Designing a nanobody against bacterial glycine–tRNA ligase

The site on this bacterial glycine–tRNA ligase poses a problem of mixed chemistry. Arginines and a lysine share the surface with aspartates, glutamines and exposed hydrophobic side chains, so a binder must cover nonpolar patches while accommodating charges of both signs. The binder here is a 124-residue nanobody. All structures and outcomes are computed predictions, with no measured affinities behind them.

Target sequence: MTVAVLPLVKKDGIAEVAKELELSLREEFTTFFDLSGAIGRRYRRMDEIGTPYCITVDYQSLDDRTVTLRYRDSMEQVRIGMDEIVSAIKEANKNYKRVEK

Starting nanobody: EVQLVESGGGLVRAGGSLRLSCAASLRGYSISTSTFGWFRQDPGKEREFVAAIYWKDGRTSYPDSVKGRFTISKDNARNAVYLQMNNLKPEDTAVYYCAVMAWPIGPDGPELYWGQGTQVTVSS

Computed backbone of the complex, before any changes:
Amino acid sequence: MTVAVLPLVKKDGIAEVAKELELSLREEFTTFFDLSGAIGRRYRRMDEIGTPYCITVDYQSLDDRTVTLRYRDSMEQVRIGMDEIVSAIKEANKNYKRVEK
Amino acid sequence: EVQLVESGGGLVRAGGSLRLSCAASLRGYSISTSTFGWFRQDPGKEREFVAAIYWKDGRTSYPDSVKGRFTISKDNARNAVYLQMNNLKPEDTAVYYCAVMAWPIGPDGPELYWGQGTQVTVSS
């Protein structure tokens, strides 16, 4: 499914790390990369187009390679390792299916 | 509403120590999922990352320039974060800012807030 990768700011190497992460995730998922405006407004844009997963790359990411993953439908957010993103989303996709109709 | 108030700055000799405090008020935001940070800035330069702490599990991060000398910590009861700065050098002279990436209660995404800053001056 679709994953948005959102650098917190455009500077200090964060956008570059976020872009590298976005490119690596494209092997598994459809991805968006968005730098426009304040981070909260970018989350609103992703929600408006139905993006189920948003990832924020921030200053802590540069040191410990963790990110914030937000699940749109539950509004739950967690901090996880970059190496855990694919497995976390695949597990959520098993549970995030159309409610049986 | 988010308010961050820094204190504890001042003048200190090289080799000395100083402890900064940041009192946080997060009305309408979840503190448990917030990431707090300290940044510093010289006039005319961009802000430099100094330390971060994820509130929920206390996980911390530092750039190499301050590792081993600076420690970020938190006090759950006071909703406060601290920066213990040891073995201070003249290069550490800057305005130090507290910041938080906080998630509002409800459907909106996170927001980044900054304090007013507190001056730290390290004399030779």
């Amino acid at each position: 499914m679709t994953v948005a990768v959102l650098p917190l700011v455009k500077k200090d190497g964060i956008a570059e790390v976020a872009k590298e992460l976005e490119l690596s995730l494209r092997e598994e998922f459809t991805t968006f990369f968005d730098l426009s405006g304040a981070i909260g407004r970018r989350y609103r844009r992703m929600d408006e187009i139905g993006t189920p997963y948003c990832i924020t790359v921030d200053y802590q990411s540069l040191d410990d390679r963790t990110v914030t993953l937000r699940y749109r439908d539950s509004m739950e957010q967690v901090r996880i390792g970059m190496d855990e993103i694919v497995s976390a989303i695949k597990e959520a996709n098993k549970n995030y299916k159309r409610v049986e109709k | 509403e988010v308010q961050l108030v820094e204190s504890g700055g001042g003048l200190v000799r090289a080799g000395g120590s100083l402890r900064l405090s940041c009192a946080a008020s997060l009305r309408g935001y979840s503190i448990s999922t917030s990431t707090f940070g300290w940044f510093r800035q010289d006039p005319g330069k961009e802000r430099e990352f100094v330390a971060a702490i994820y509130w929920k599990d206390g996980r911390t991060s530092y750039p190499d320039s301050v590792k081993g000398r600076f420690t970020i910590s938190k006090d759950n009861a006071r909703n406060a974060v601290y920066l213990q700065m040891n073995n201070l050098k003249p290069e550490d002279t800057a305005v130090y800012y507290c910041a938080v990436m906080a998630w509002p209660i409800g459907p909106d995404g996170p927001e980044l807030y900054w304090g007013q800053g507190t001056q730290v001056t390290v004399s030779s």

Numbering runs sequentially along each chain rather than following an antibody scheme. In the starting model, the nanobody's CDR2 faces target Q60, D63 and R79, while its framework phenylalanines F39 and F49 rest against target Y59. CDR3 spreads from target L8 and I39 across Y43 and R44 to R70 and Q77. Every edit is made in the nanobody, and each design is compared with the incumbent, the best design up to that point.

Q: What does S61K do in CDR2?

A: The design ranks far worse. Serine sits against target Q60 and D63, whereas the lysine variant cannot be placed on the target with confidence. A positive charge looks attractive beside an aspartate, but the long side chain may not fit.

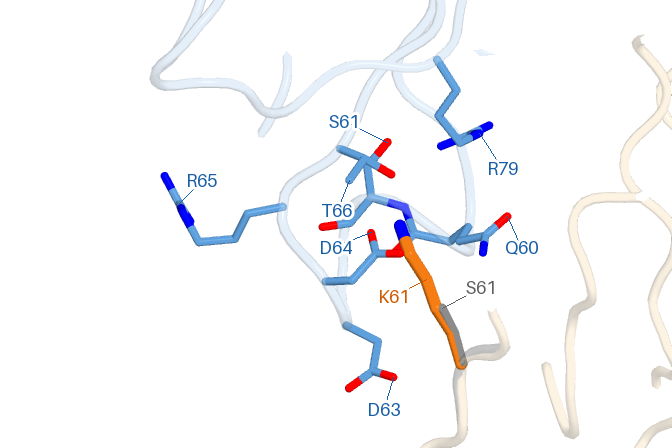
S61K laid onto the earlier pose near target Q60, D63 and D64, with the old side chain gray, the new one orange and target residues blue. These views use one predicted model apiece and draw its polar contacts as dashes; some don't hold up in repeat predictions, and the text doesn't count them.

Q: How does S61R fare at the same position?

A: It also ranks far worse, and the starting design stays. No reliable pose replaces the one that holds serine against target Q60 and D63. Arginine offers more hydrogen-bond donors than lysine, yet shares its length and charge, either of which could be the obstacle.

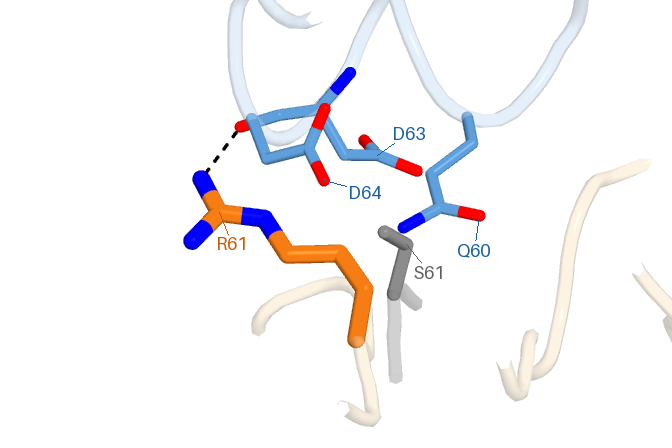
S61R beside target Q60, D63 and D64.

Q: What comes of R59H, also in CDR2?

A: The modelled interface improves, and this design becomes the incumbent. The arginine's backbone hydrogen bond to target Q60 gives way to a histidine lying against Q60 and D64. Elsewhere, nanobody R47 gains a backbone hydrogen bond to target K11, and M101 meets target I39. Nanobody A52 loses touch with target Q60, and S61 and Y62 lose contacts with D63. The compact ring may let the whole binder settle differently.

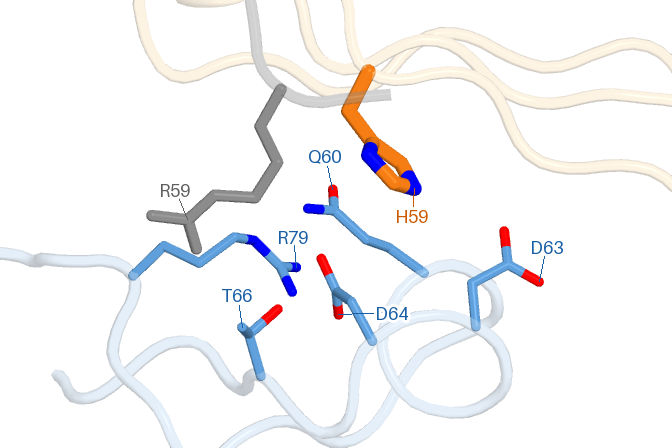
R59H among target Q60, D63 and D64.

Q: How does CDR3 respond to P110Q?

A: The design ranks far worse. Proline rests against target Y43, and with glutamine the binding arrangement becomes uncertain. Proline both restrains the backbone and offers a nonpolar face to the aromatic ring, and a flexible polar residue probably supplies neither.

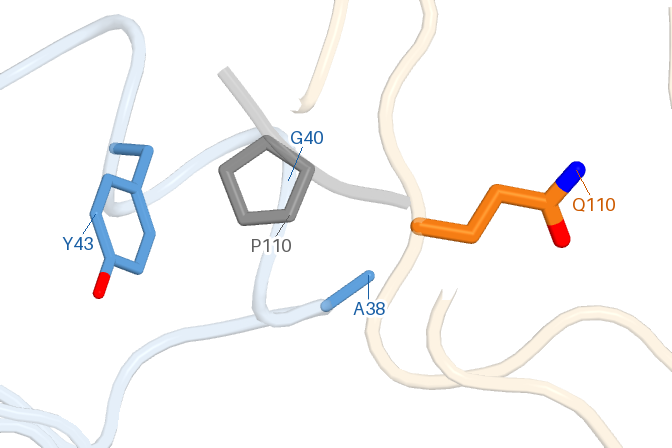
P110Q laid onto the earlier pose near target A38, G40 and Y43.

Q: What is the effect of Y54S in CDR2?

A: The ranking is essentially unchanged, so the incumbent stays. Tyrosine lies against target R79, while serine only grazes Q60, and nanobody H59 picks up contact with target D63. The aromatic contact with R79 appears dispensable.

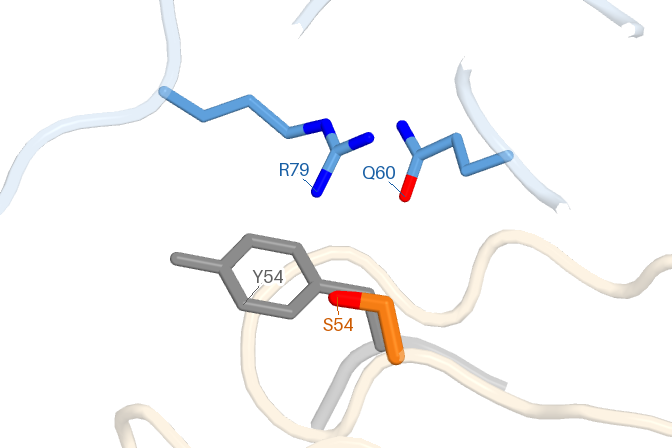
Y54S near target Q60 and R79.

Q: What happens with Y54N+W103F, in CDR2 and CDR3?

A: This design ranks better, and both edits are carried forward. Asparagine trades the tyrosine's contact with target R79 for a hydrogen bond to Q60, a natural pairing of amides. Phenylalanine keeps the tryptophan's contacts with target T68, R70 and Q77 but no longer reaches Y43. Nanobody H59 also leaves target D64. Neither edit is tested alone, so the gain belongs to the pair.

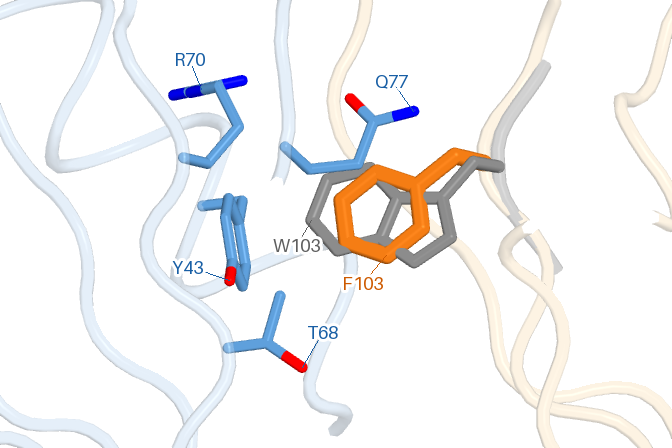
W103F with target Y43, T68, R70 and Q77.

Q: Where does H59T leave the design?

A: It ranks far worse. In the incumbent, histidine now nestles against target Q60 and D63 and hydrogen-bonds to D63. The threonine variant has no dependable pose. Threonine can form hydrogen bonds too, but is probably too short to do the ring's job.

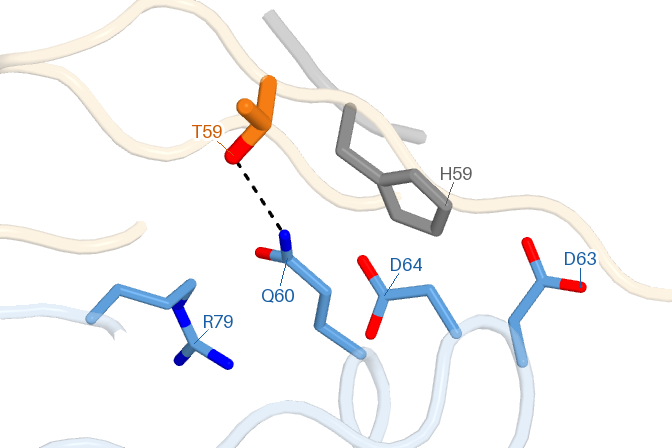
H59T near target Q60, D63 and D64.

Q: What does P110W bring to CDR3?

A: The modelled interface deteriorates. Tryptophan gives up the proline's contact with target Y43, reaches L6, P7, L8, I39 and T56, and hydrogen-bonds to T56. Meanwhile, nanobody M101 loses target I39 and F103 loses target T68. The large ring finds hydrophobic company, apparently at the expense of its neighbours in the loop.

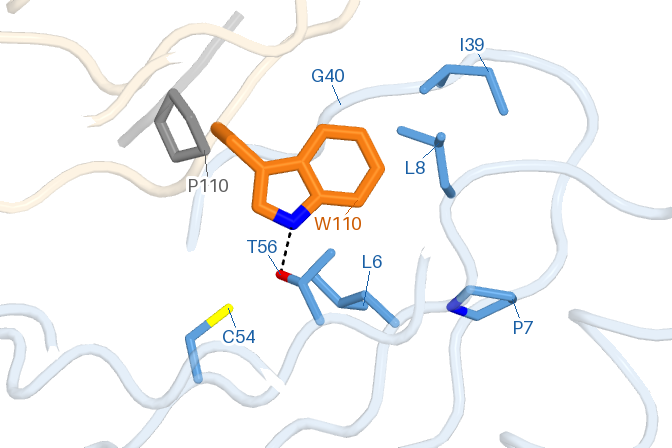
P110W among target L6, P7, L8, I39 and T56.

Q: How does N54E+P107G, spanning CDR2 and CDR3, compare?

A: It ranks far worse. The incumbent's N54 hydrogen-bonds to target Q60 and its P107 touches target M75, but the variant finds no convincing placement. Glutamate adds length and charge, while glycine loosens the loop. Either or both could be responsible.

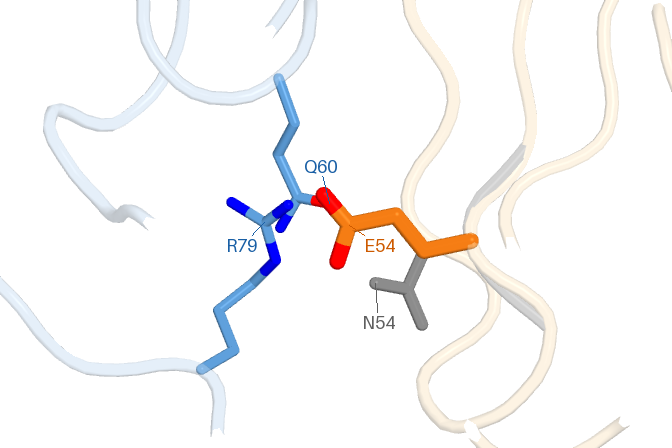
N54E laid onto the earlier pose near target Q60 and R79.

Q: What follows from M101I in CDR3?

A: The design ranks worse. Isoleucine touches target L8 and I39 just as methionine does, and nanobody P107 and P110 even gain backbone hydrogen bonds to target R70 and G40, respectively. The contacts do not explain the decline, though a flexible, unbranched chain may fit this patch more comfortably.

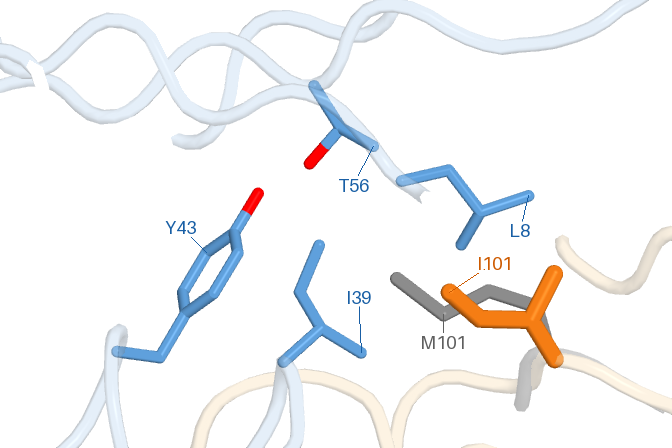
M101I beside target L8 and I39.

Q: What does G109N do to CDR3?

A: The modelled interface deteriorates sharply. Glycine only brushes target Y43, D47 and R70, and asparagine finds no lasting partner. The binder shifts, separating nanobody T33 from target Q77 and M101 from target I39, and breaking the salt bridge between nanobody E46 and target K11. The amide seems to disturb the fit while offering nothing in return.

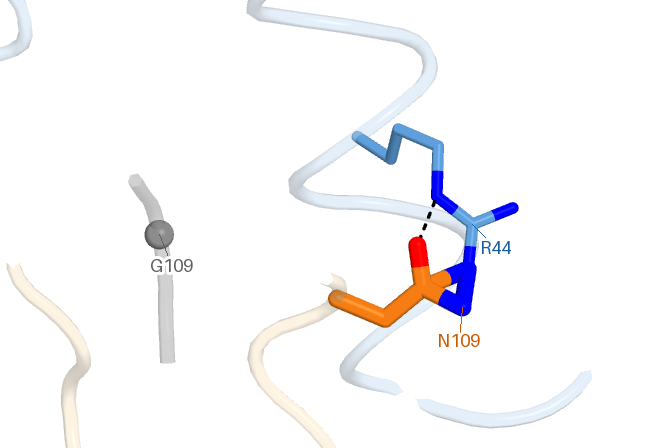
G109N near target R44, with the old binder laid onto the new pose.

Q: What is the result of N54Y+P110L, in CDR2 and CDR3?

A: The pair ranks far worse. It removes the asparagine that hydrogen-bonds to target Q60 and the proline that meets target Y43, and no trustworthy pose emerges. Tyrosine is tolerated at 54 in earlier designs, while the other replacements for P110 rank worse. That casts suspicion on the leucine without isolating it.

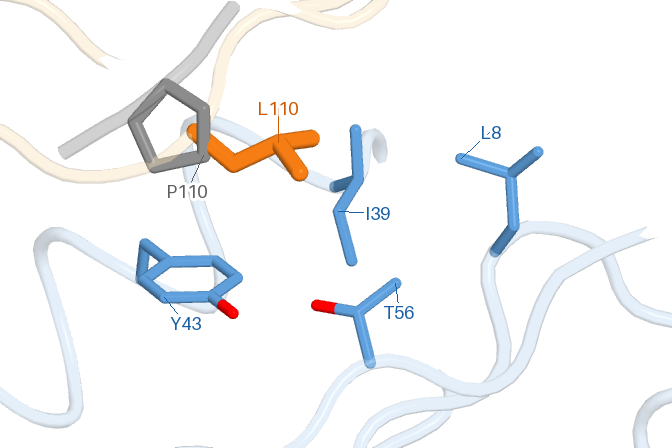
P110L near target L8, I39 and Y43.

Q: How does L112T, further along CDR3, turn out?

A: It ranks far worse. Leucine makes only glancing contact with target I39, yet with threonine the binder's position is uncertain. So light a contact hardly explains the loss. Leucine may help shape the loop or shelter the nonpolar patch.

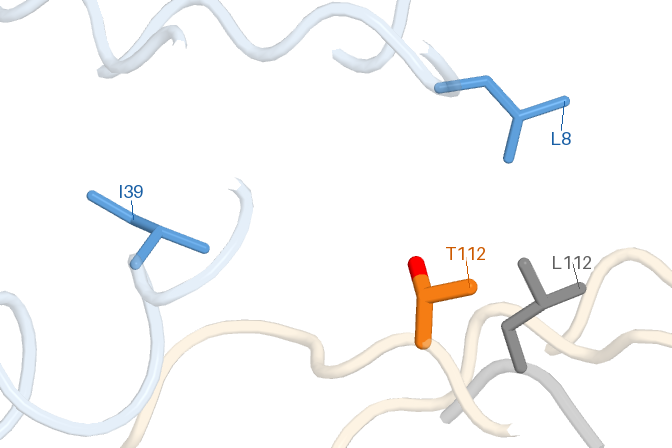
L112T near target L8 and I39.

Q: What happens when H59R restores the original CDR2 residue?

A: The design ranks far worse. Histidine fits against target Q60 and D63 and hydrogen-bonds to the latter, while arginine leaves the pose unresolved. Arginine does allow a pose in the starting design, so its cost may depend on the edits since adopted at 54 and 103.

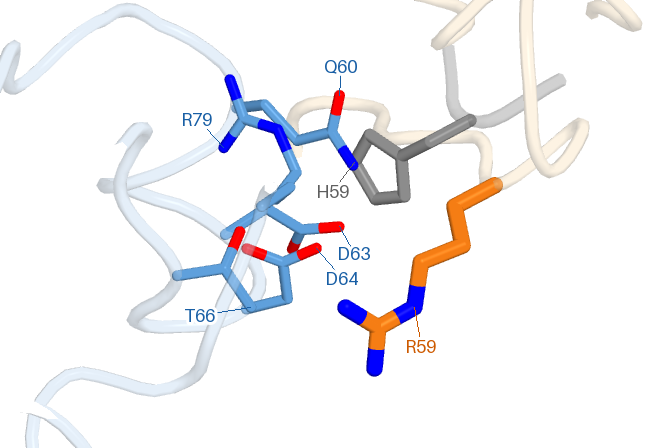
H59R near target Q60, D63 and D64.

Q: How does CDR1 take T33L?

A: The modelled interface deteriorates greatly. Threonine sits against target Q77, whereas leucine holds no consistent contact with the target. A small side chain with a hydroxyl probably suits this glutamine better than a larger hydrocarbon.

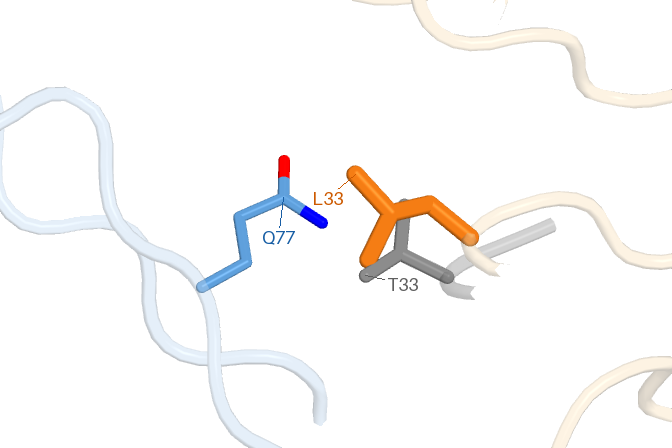
T33L beside target Q77.

Q: What does S61N change in CDR2?

A: The design ranks far worse. In the incumbent, serine touches target Y59 and hydrogen-bonds to D63. Asparagine touches both but loses the hydrogen bond, and a new backbone bond between nanobody P110 and target G40 does not compensate. Together with the lysine and arginine results, this suggests a spot sized for a small hydroxyl.

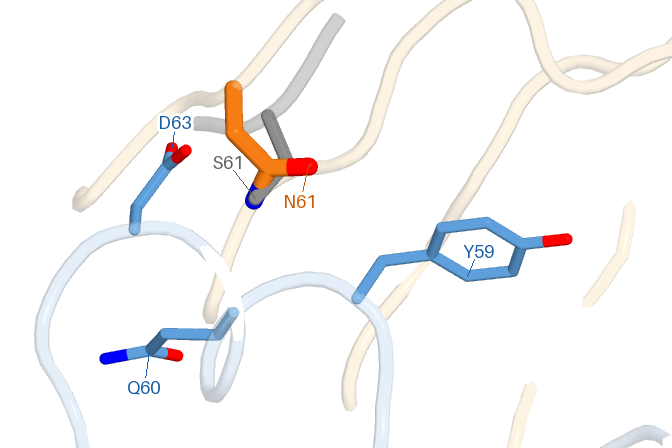
S61N with target Y59, Q60 and D63.

Q: What comes of G109E in CDR3?

A: The design ranks better and becomes the incumbent. Where glycine skims target Y43, D47 and R70, glutamate lies along R44 and forms a salt bridge with it. Nanobody P104 and P110 gain contact with target R70, and E111 hydrogen-bonds to the backbone of target G40, although P107 leaves target M75. Given the asparagine result, the benefit probably comes from glutamate's charge and reach.

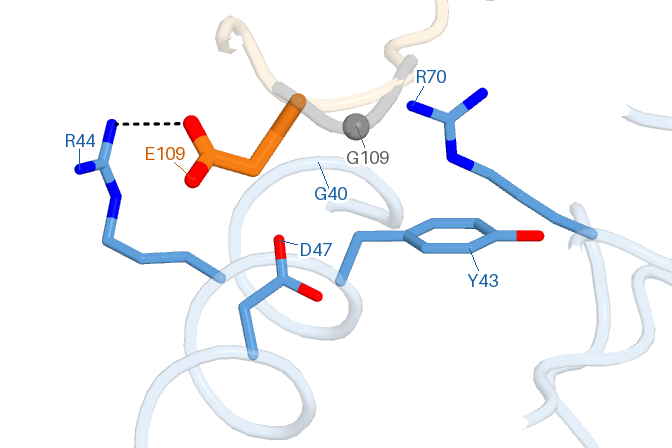
G109E with target G40, Y43, R44, D47 and R70.

The best design overall carries Y54N+R59H+W103F+G109E. It ranks far better than the start, and its interface is predicted with confidence.

Final nanobody: EVQLVESGGGLVRAGGSLRLSCAASLRGYSISTSTFGWFRQDPGKEREFVAAINWKDGHTSYPDSVKGRFTISKDNARNAVYLQMNNLKPEDTAVYYCAVMAFPIGPDEPELYWGQGTQVTVSS

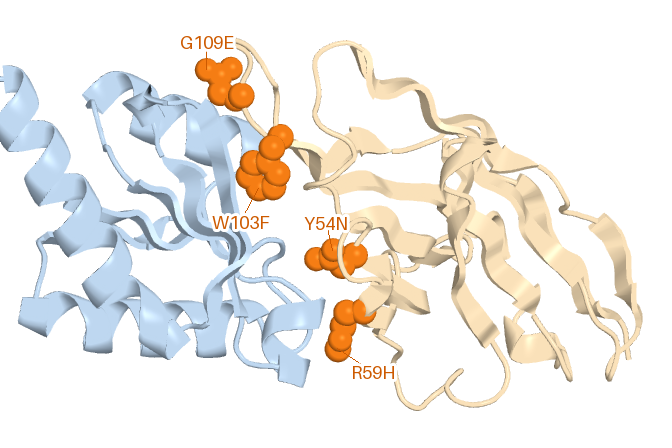
The final complex, with the target pale blue, the binder pale orange and side chains that differ from the start as orange spheres.

Around target Q60 and D63, the predictions favor compact hydrogen-bonding side chains: histidine at nanobody position 59 and serine at 61, with N54 and D57 also bonding to Q60. Long basic residues at 59 or 61 are best avoided despite the nearby aspartates, as are threonine at 59 and asparagine at 61. Nanobody T33 supplies a small polar partner for target Q77.

In CDR3, the predictions favor methionine at 101 and leucine at 112 by the target's L8 and I39 patch, an aromatic ring at 103 against T68, R70 and Q77, and proline at 110 against Y43. Glutamate at 109 answers the charge of target R44, where asparagine does poorly. The framework contributes F39 and F49 against target Y59, and E46 and R47 at target K11, though no edit tests these. Extra bulk at 33 or 110 and branching near the backbone at 101 or 112 are disfavored, and the modelled interface can deteriorate even when an edit adds contacts.